The target is the ABM domain-containing protein from Gammaproteobacteria, and the binder is a 90-residue minibinder.

Target sequence: MTDPRRHSVKTVTLTGFIQIPDADLEAVTEELINHKLLTRQESGCLKFEVTQCNNDPHRFDVYEVFCGQSAFEAHQRRVKASHWGKITANASRHYTVTPPLQTGE

Starting binder sequence: ESLEDYLGIDFDKLSDEEIEEFAKSFRKFAKKVFKKERKEFGLDEGLEDLEWLKKFARKMAIYYDKKGKRKERDFFAKMFVRVRDVLRKR

Every structure and every outcome below was computed by structure prediction; none was measured.

## Mutant 1: E4A

The edit replaced the binder's Glu4, on helix 1, with alanine. Glu4 had no steady contact with the target. The mutant ranked far higher than the starting design and became the working design. Ala4 did not touch the target either. Elsewhere, the binder's Arg58 gained a salt bridge with the target's Glu26, but that one contact does not clearly explain so large a gain.

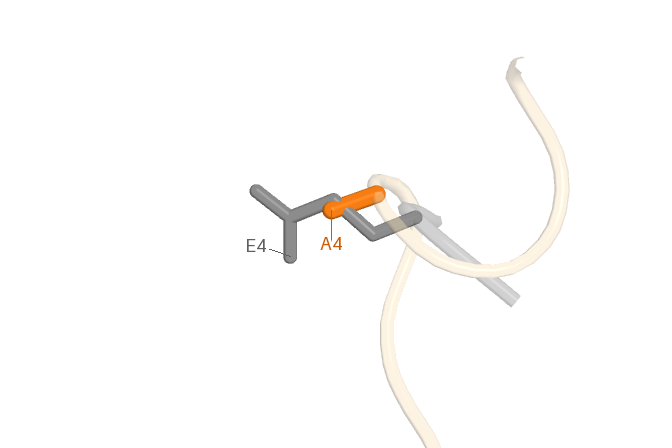
Close-up of E4A, with the old side chain in gray and the new one in orange; target residues are blue in these views, but none lies close enough to be drawn here. In every panel, a dashed line is a polar contact in that particular model; the description keeps to bonds found in a majority of the models.

## Mutant 2: S2D/R58M/R73E

Three binder residues changed. Ser2, in a loop, touched nothing on the target. Arg58, on helix 4, paired with Glu26 and packed against Ile33. Arg73, on helix 5, lay against the target's Arg40, with two positive charges close together.

Predicted affinity increased, and the mutant became the working design. Met58 now packed on Glu30 and Ile33, while Glu73 formed salt bridges with Lys36 and Arg40. The binder's Arg70 also moved in beside Arg40 and paired with Glu49, though Lys54 lost its salt bridge with Glu30 and Asp65 lost its own with Arg40. Swapping repulsion for attraction at position 73 probably helped, but the three edits cannot be separated.

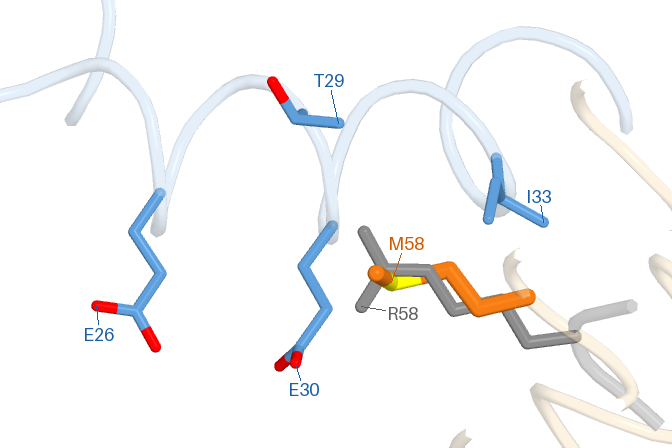
Close-up of R58M near the target's Glu26, Thr29, Glu30 and Ile33.

## Mutant 3: R70A/A77W

Both edits fell on helix 5. Arg70 formed a salt bridge with the target's Glu49 and packed on Arg40 despite the like charge. Ala77 packed on Leu37. This mutant ranked far lower, so the working design stayed. The model gave no trustworthy placement of the new side chains. One possible reason is that tryptophan was too large for the space alanine had filled, though the loss of Arg70 may also have counted.

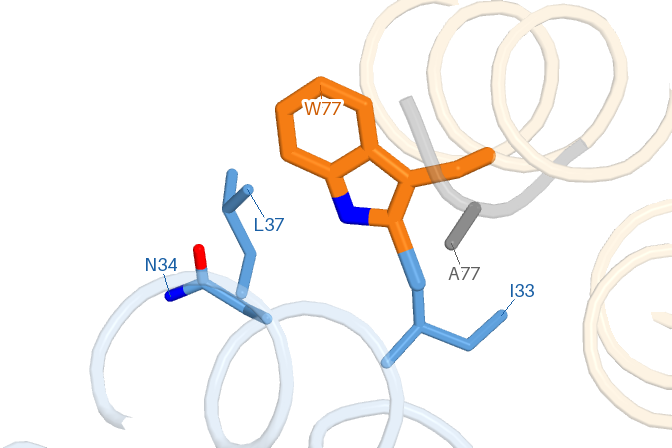
Close-up of A77W near the target's Ile33, Asn34 and Leu37.

## Mutant 4: I9V

Ile9 sits in a binder loop and had no steady contact with the target. Trimming it to valine left the ranking essentially unchanged, and the working design was kept. Val9 made no target contact either, which fits a small change in size away from the interface.

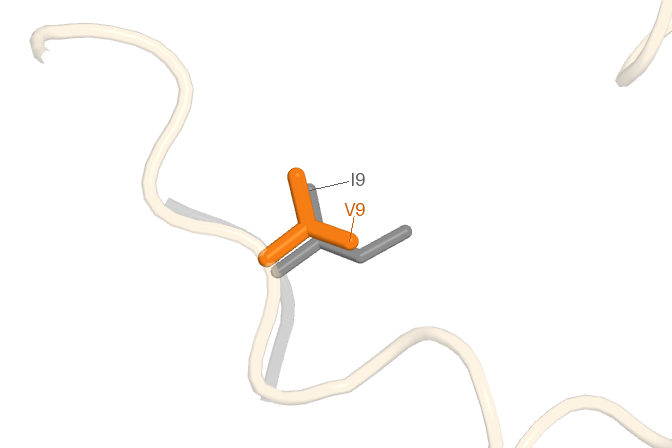
Close-up of I9V, with no target residue close enough to be drawn.

## Mutant 5: M58Y/R70D/D74Y

Met58 packed on the target's Glu30 and Ile33, Arg70 bridged to Glu49 while lying against Arg40, and Asp74, on helix 5, formed a salt bridge with Arg40. With all three replaced, predicted affinity decreased sharply, and the edits were dropped.

Tyr58 actually gained contacts: it packed on Thr29, Glu30 and Ile33, and its side chain hydrogen-bonded to the backbone of Thr29. Tyr74 packed on Leu37, but Asp70 held nothing steadily. The loss of two salt bridges may have outweighed the gains.

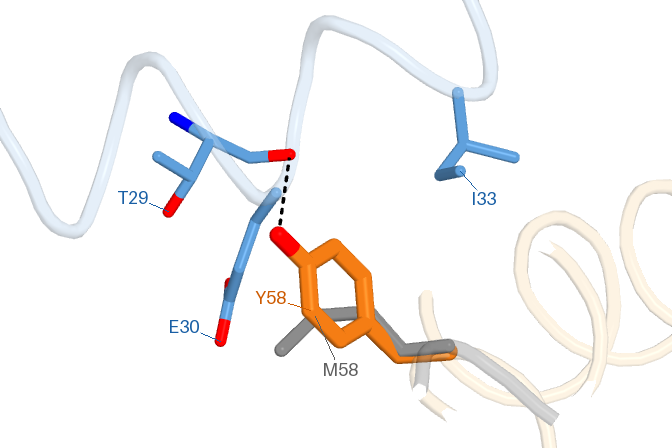
Close-up of M58Y near the target's Thr29, Glu30 and Ile33.

## Mutant 6: R70K/A77E/F80L

Here Arg70, with its Glu49 salt bridge, became lysine; Ala77, packed on Leu37, became glutamate; and Phe80, also on helix 5 and packed on the target's Glu30 and Ile33, became leucine. The mutant ranked far below the working design, which carried on unchanged. No reliable new contacts could be read from the model. Glu77 may have contributed by setting a charge against greasy Leu37, but no edit was tested alone.

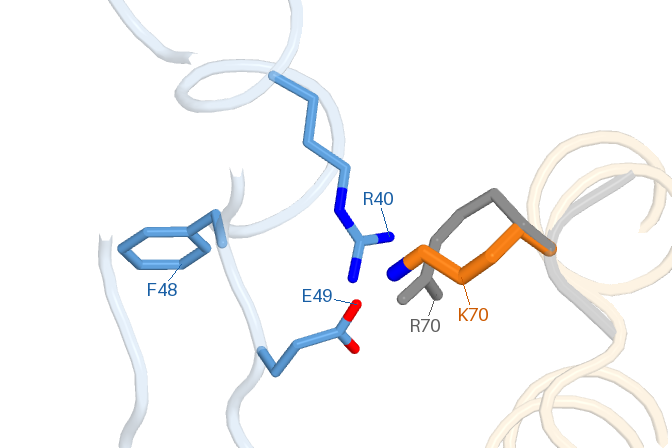
Close-up of R70K, laid onto the earlier design's pose, near the target's Arg40, Phe48 and Glu49.

## Mutant 7: D65K/A77L

Asp65, on helix 4, formed a salt bridge with the target's Lys36 and a hydrogen bond with Thr51, although Glu49 placed a like charge nearby. Ala77 packed on Leu37. Changing them to lysine and leucine brought a large drop in rank, and the working design stood. The interface was again not confidently modeled. Lys65 would put a positive charge where Asp65 had answered Lys36, a likely part of the problem.

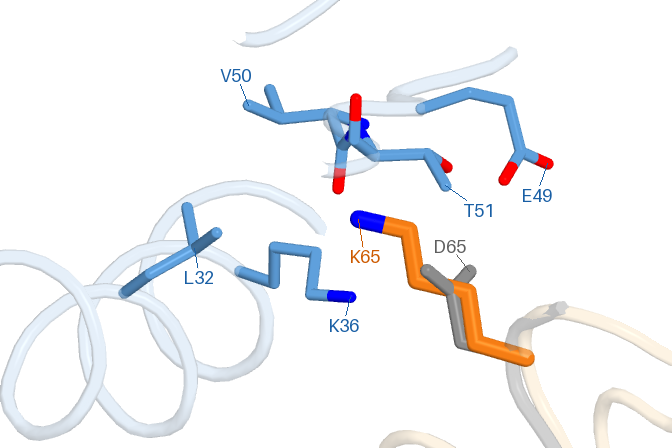
Close-up of D65K, laid onto the earlier design's pose, near the target's Leu32, Lys36, Glu49, Val50 and Thr51.

## Mutant 8: M58Y/D74E

Tyrosine returned at position 58, replacing the methionine packed on Glu30 and Ile33, this time with Arg70 left intact. Asp74, paired with Arg40, became glutamate. The mutant ranked lower and was not carried forward.

Tyr58 packed on Thr29 and Ile33. Glu74 kept only a slight contact with Leu37, while Asp65 picked up a salt bridge with Arg40. Since that bridge made up for the one lost at position 74, the contacts do not clearly explain the decline.

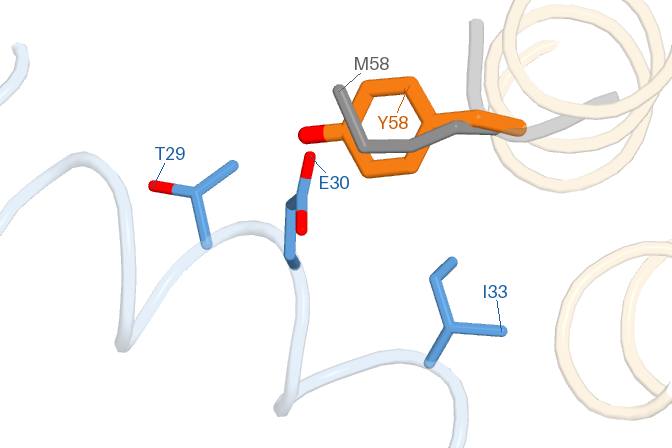
Close-up of M58Y, from the mutant that also carried D74E, near the target's Thr29, Glu30 and Ile33.

## Mutant 9: M58W

This single edit put tryptophan in place of Met58, which packed on the target's Glu30 and Ile33. Predicted affinity decreased by a wide margin, and methionine was retained. Yet Trp58 packed on Thr29, Glu30 and Ile33 and hydrogen-bonded to the backbone of Thr29, and the binder's Ala61 now reached Ile33. Asp74, however, lost its salt bridge with Arg40. Tryptophan's bulk may have disturbed the surrounding fit, so more contacts at one position did not mean a better design.

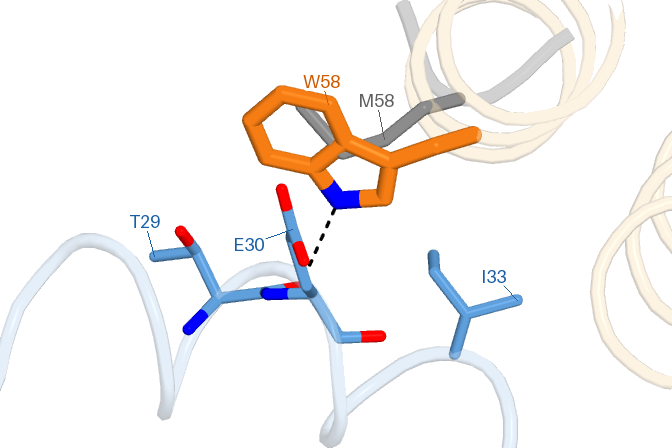
Close-up of M58W near the target's Thr29, Glu30 and Ile33.

## Mutant 10: K69D/E73Y

Lys69, in a loop, had no steady target contact. Glu73 held salt bridges with the target's Lys36 and Arg40. With aspartate and tyrosine in their places, the mutant ranked higher and became the working design.

Asp69 still touched nothing. Tyr73 packed on Lys36, and its side chain hydrogen-bonded to the backbone of Ile33. Around it, Met58 reached Thr29, Ala61 packed on Ile33, and Asp65 paired with Arg40 as well as Lys36; Asp74 gave up its salt bridge with Arg40 and packed on Leu37. The broader set of contacts may account for the gain, though neither edit was isolated.

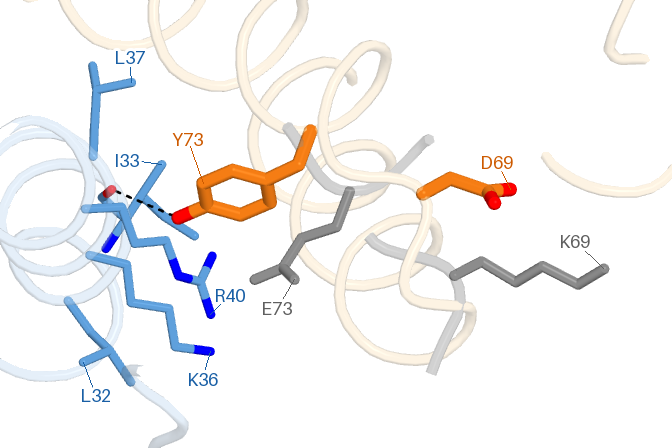
Close-up of E73Y and K69D near the target's Leu32, Ile33, Lys36, Leu37 and Arg40.

## Mutant 11: D74N/A77W/R84E

Asp74 and Ala77 both packed on the target's Leu37, and Arg84, farther along helix 5, formed a salt bridge with Glu31. Replacing all three sent the mutant far down the ranking, and the working design remained. The model did not settle on a dependable interface. Glu84 would face Glu31 with a matching negative charge, which could have contributed.

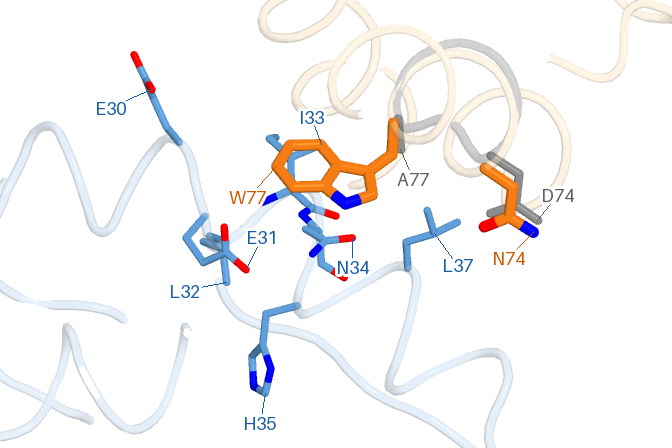
Close-up of A77W and D74N, laid onto the earlier design's pose, near the target's Glu30, Glu31, Leu32, Ile33, Asn34, His35 and Leu37.

## Mutant 12: R84H

Only Arg84, the partner of the target's Glu31, was changed. Predicted affinity decreased, and arginine was kept. His84 made just a faint contact with Glu30. Histidine is shorter and often uncharged, so losing the salt bridge is a plausible cause.

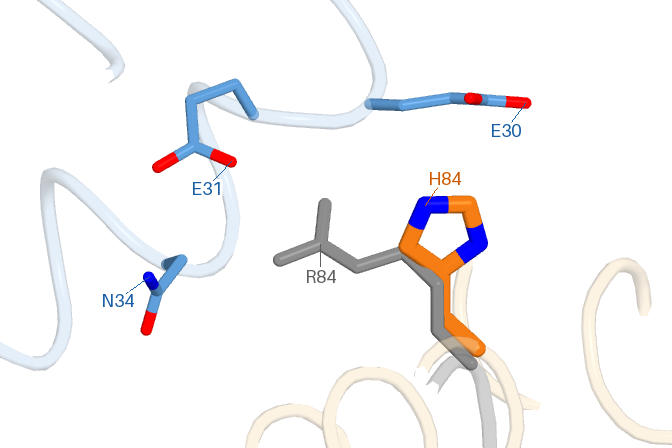
Close-up of R84H near the target's Glu30, Glu31 and Asn34.

## Mutant 13: D65S/Y73F

Asp65 bridged to both Lys36 and Arg40, and Tyr73 packed on Lys36 while hydrogen-bonding to the backbone of Ile33. The mutant carrying serine and phenylalanine ranked far lower and was set aside. Ser65 kept a hydrogen bond to Lys36 but no salt bridge. Phe73 still packed on Lys36 without the hydrogen bond, and Asp74 lost its packing on Leu37. The missing negative charge at position 65 probably hurt, although the edits came as a pair.

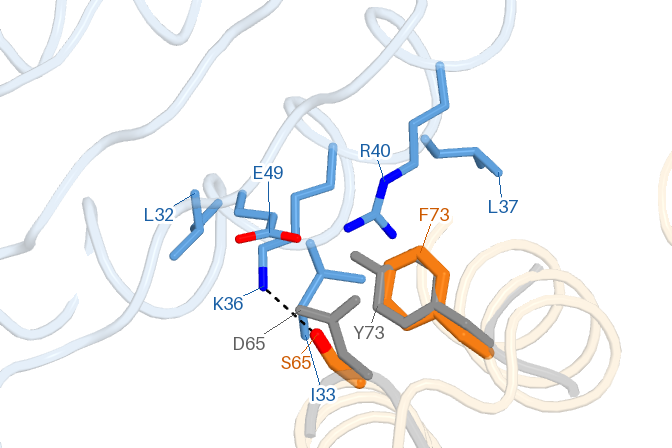
Close-up of Y73F and D65S near the target's Leu32, Ile33, Lys36, Leu37, Arg40 and Glu49.

## Mutant 14: A61I/R84Y

Ala61, on helix 4, packed on the target's Ile33, and Arg84 paired with Glu31. Isoleucine and tyrosine took their places. The result was a large fall in predicted affinity, and neither edit was kept.

Ile61 still packed on Ile33, Tyr84 packed on Glu30 and Glu31 with a hydrogen bond to Glu31, and Val81 reached Ile33. But Asp65 lost both its salt bridges, and Arg70 no longer packed on Arg40. Those distant losses may explain the fall; which edit caused them is unclear.

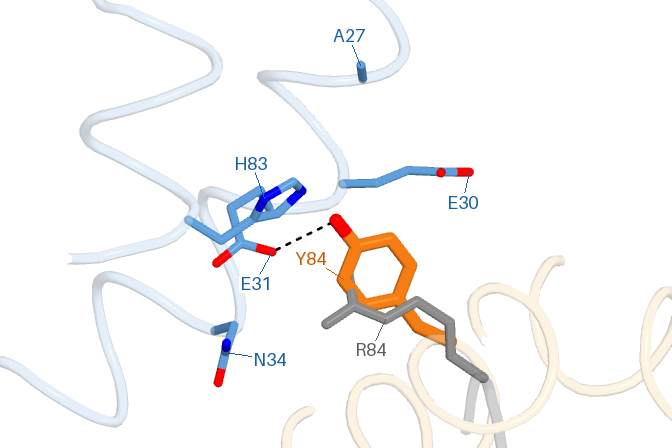
Close-up of R84Y near the target's Ala27, Glu30, Glu31, Asn34 and His83.

## Mutant 15: M58H/Y73R

Met58 packed on Thr29, Glu30 and Ile33; Tyr73 lay on Lys36 and hydrogen-bonded to the backbone of Ile33. Replacing them with histidine and arginine made the mutant rank far lower, leaving the working design in place. Its contacts could not be read with confidence. Arg73 would bring a positive charge back toward Lys36 and Arg40, a likely handicap.

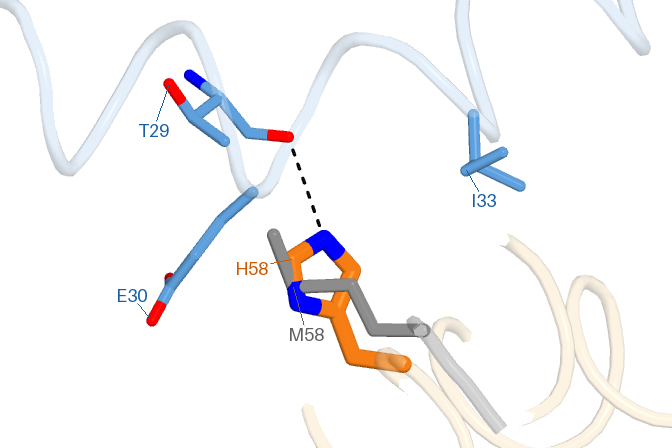
Close-up of M58H near the target's Thr29, Glu30 and Ile33.

## Mutant 16: Y73T

Tyr73, with its packing on Lys36 and its hydrogen bond to the backbone of Ile33, was replaced by threonine alone. The ranking barely moved, and the working design was retained. Thr73 made only a faint contact with Arg40. The contacts lost with Tyr73 therefore seem to have carried little of the predicted affinity.

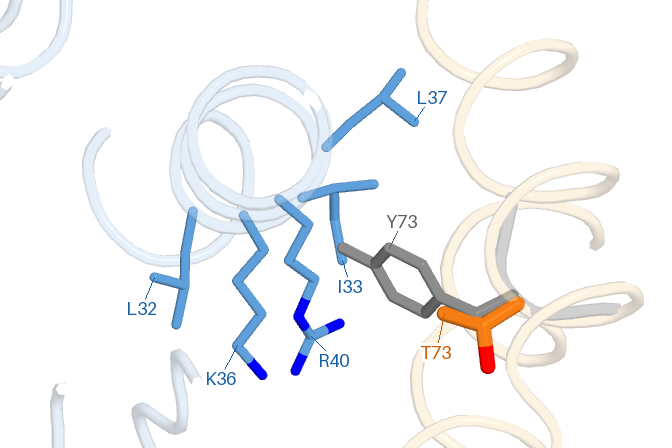
Close-up of Y73T near the target's Leu32, Ile33, Lys36, Leu37 and Arg40.

## Mutant 17: M58L

Met58, packed on Thr29, Glu30 and Ile33, gave way to leucine, another hydrophobic residue. The mutant ranked lower, so methionine stayed. Leu58 still packed on Glu30 and Ile33 but no longer on Thr29. Its shorter, branched side chain may simply reach less of the surface.

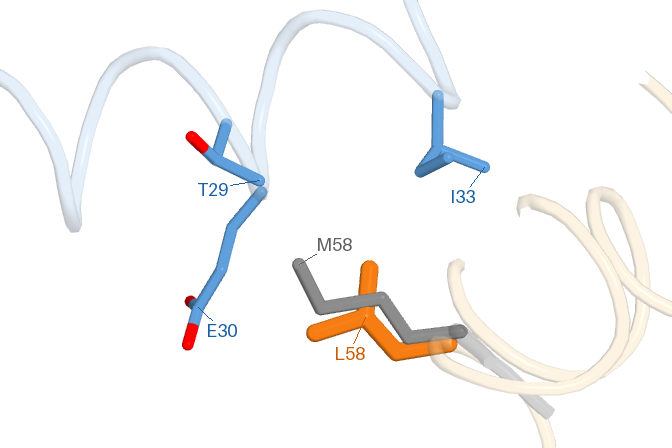
Close-up of M58L near the target's Thr29, Glu30 and Ile33.

## Mutant 18: M58R/D65Q/A77W

This mutant changed Met58 in its Thr29, Glu30 and Ile33 contact, Asp65 with its salt bridges to Lys36 and Arg40, and Ala77 against Leu37. Predicted affinity decreased greatly, and the working design was unchanged. No dependable contacts emerged. Gln65 has no charge to pair with Lys36 and Arg40, which may be one cause among three.

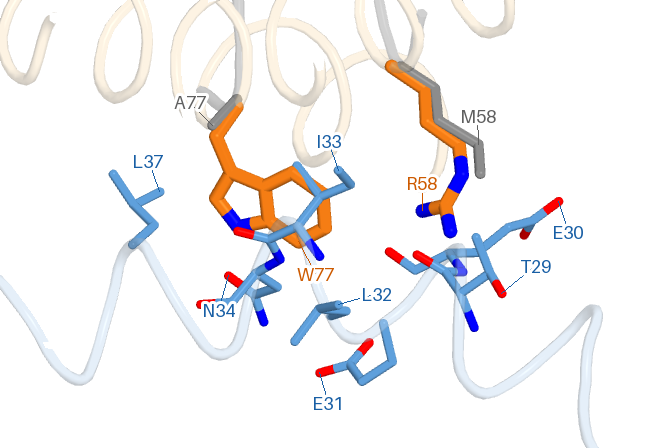
Close-up of M58R and A77W, laid onto the earlier design's pose, near the target's Thr29, Glu30, Glu31, Leu32, Ile33, Asn34 and Leu37.

## The final design

The best design overall was mutant 10, which carries S2D, E4A, R58M, K69D and R73Y relative to the start and ranked far higher than it.

Final binder sequence: EDLADYLGIDFDKLSDEEIEEFAKSFRKFAKKVFKKERKEFGLDEGLEDLEWLKKFAMKMAIYYDKKGDRKEYDFFAKMFVRVRDVLRKR

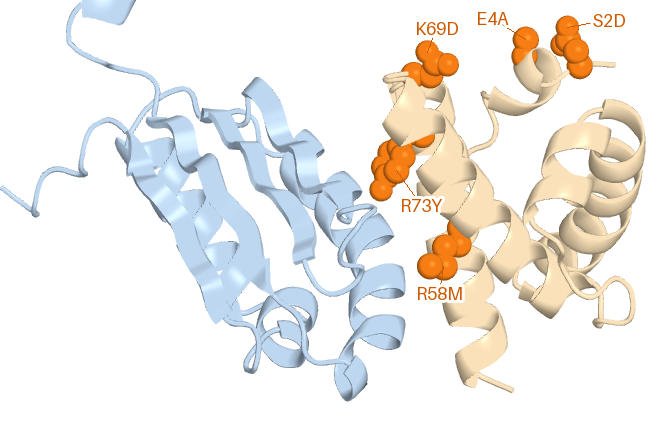
The whole final complex, with the target in pale blue, the binder in pale orange and the side chains that differ from the start shown as orange spheres.

## What this target wants from a binder

The predictions favor two binder helices, 4 and 5, laid against a target surface that mixes greasy residues (Ile33, Leu37) with charged ones (Glu30, Glu31, Lys36, Arg40).

Position 58 favors methionine, a flexible hydrophobic side chain over Thr29, Glu30 and Ile33. Leucine and tryptophan each did worse alone; tyrosine, histidine and arginine did worse in company with other edits.

Charge should complement the target. Arg84 suits Glu31, and histidine alone there was worse. Asp65 suits Lys36 and Arg40: lysine, serine and glutamine all accompanied large losses, though never alone. Arg70, near Glu49, also looks worth keeping, with the same doubt.

Ala77 appears to need to stay small against Leu37. Tryptophan, leucine and glutamate all appeared in mutants that fell far, but always beside other edits. Phe80, on Glu30 and Ile33, was changed only once, in a group, so its importance is less certain.

Position 73 is more forgiving: tyrosine and threonine ranked about equally, and glutamate served an earlier working design. Arginine is best avoided there, so close to Lys36 and Arg40. Finally, added bulk or extra contacts are not gains in themselves, as tryptophan at position 58 showed.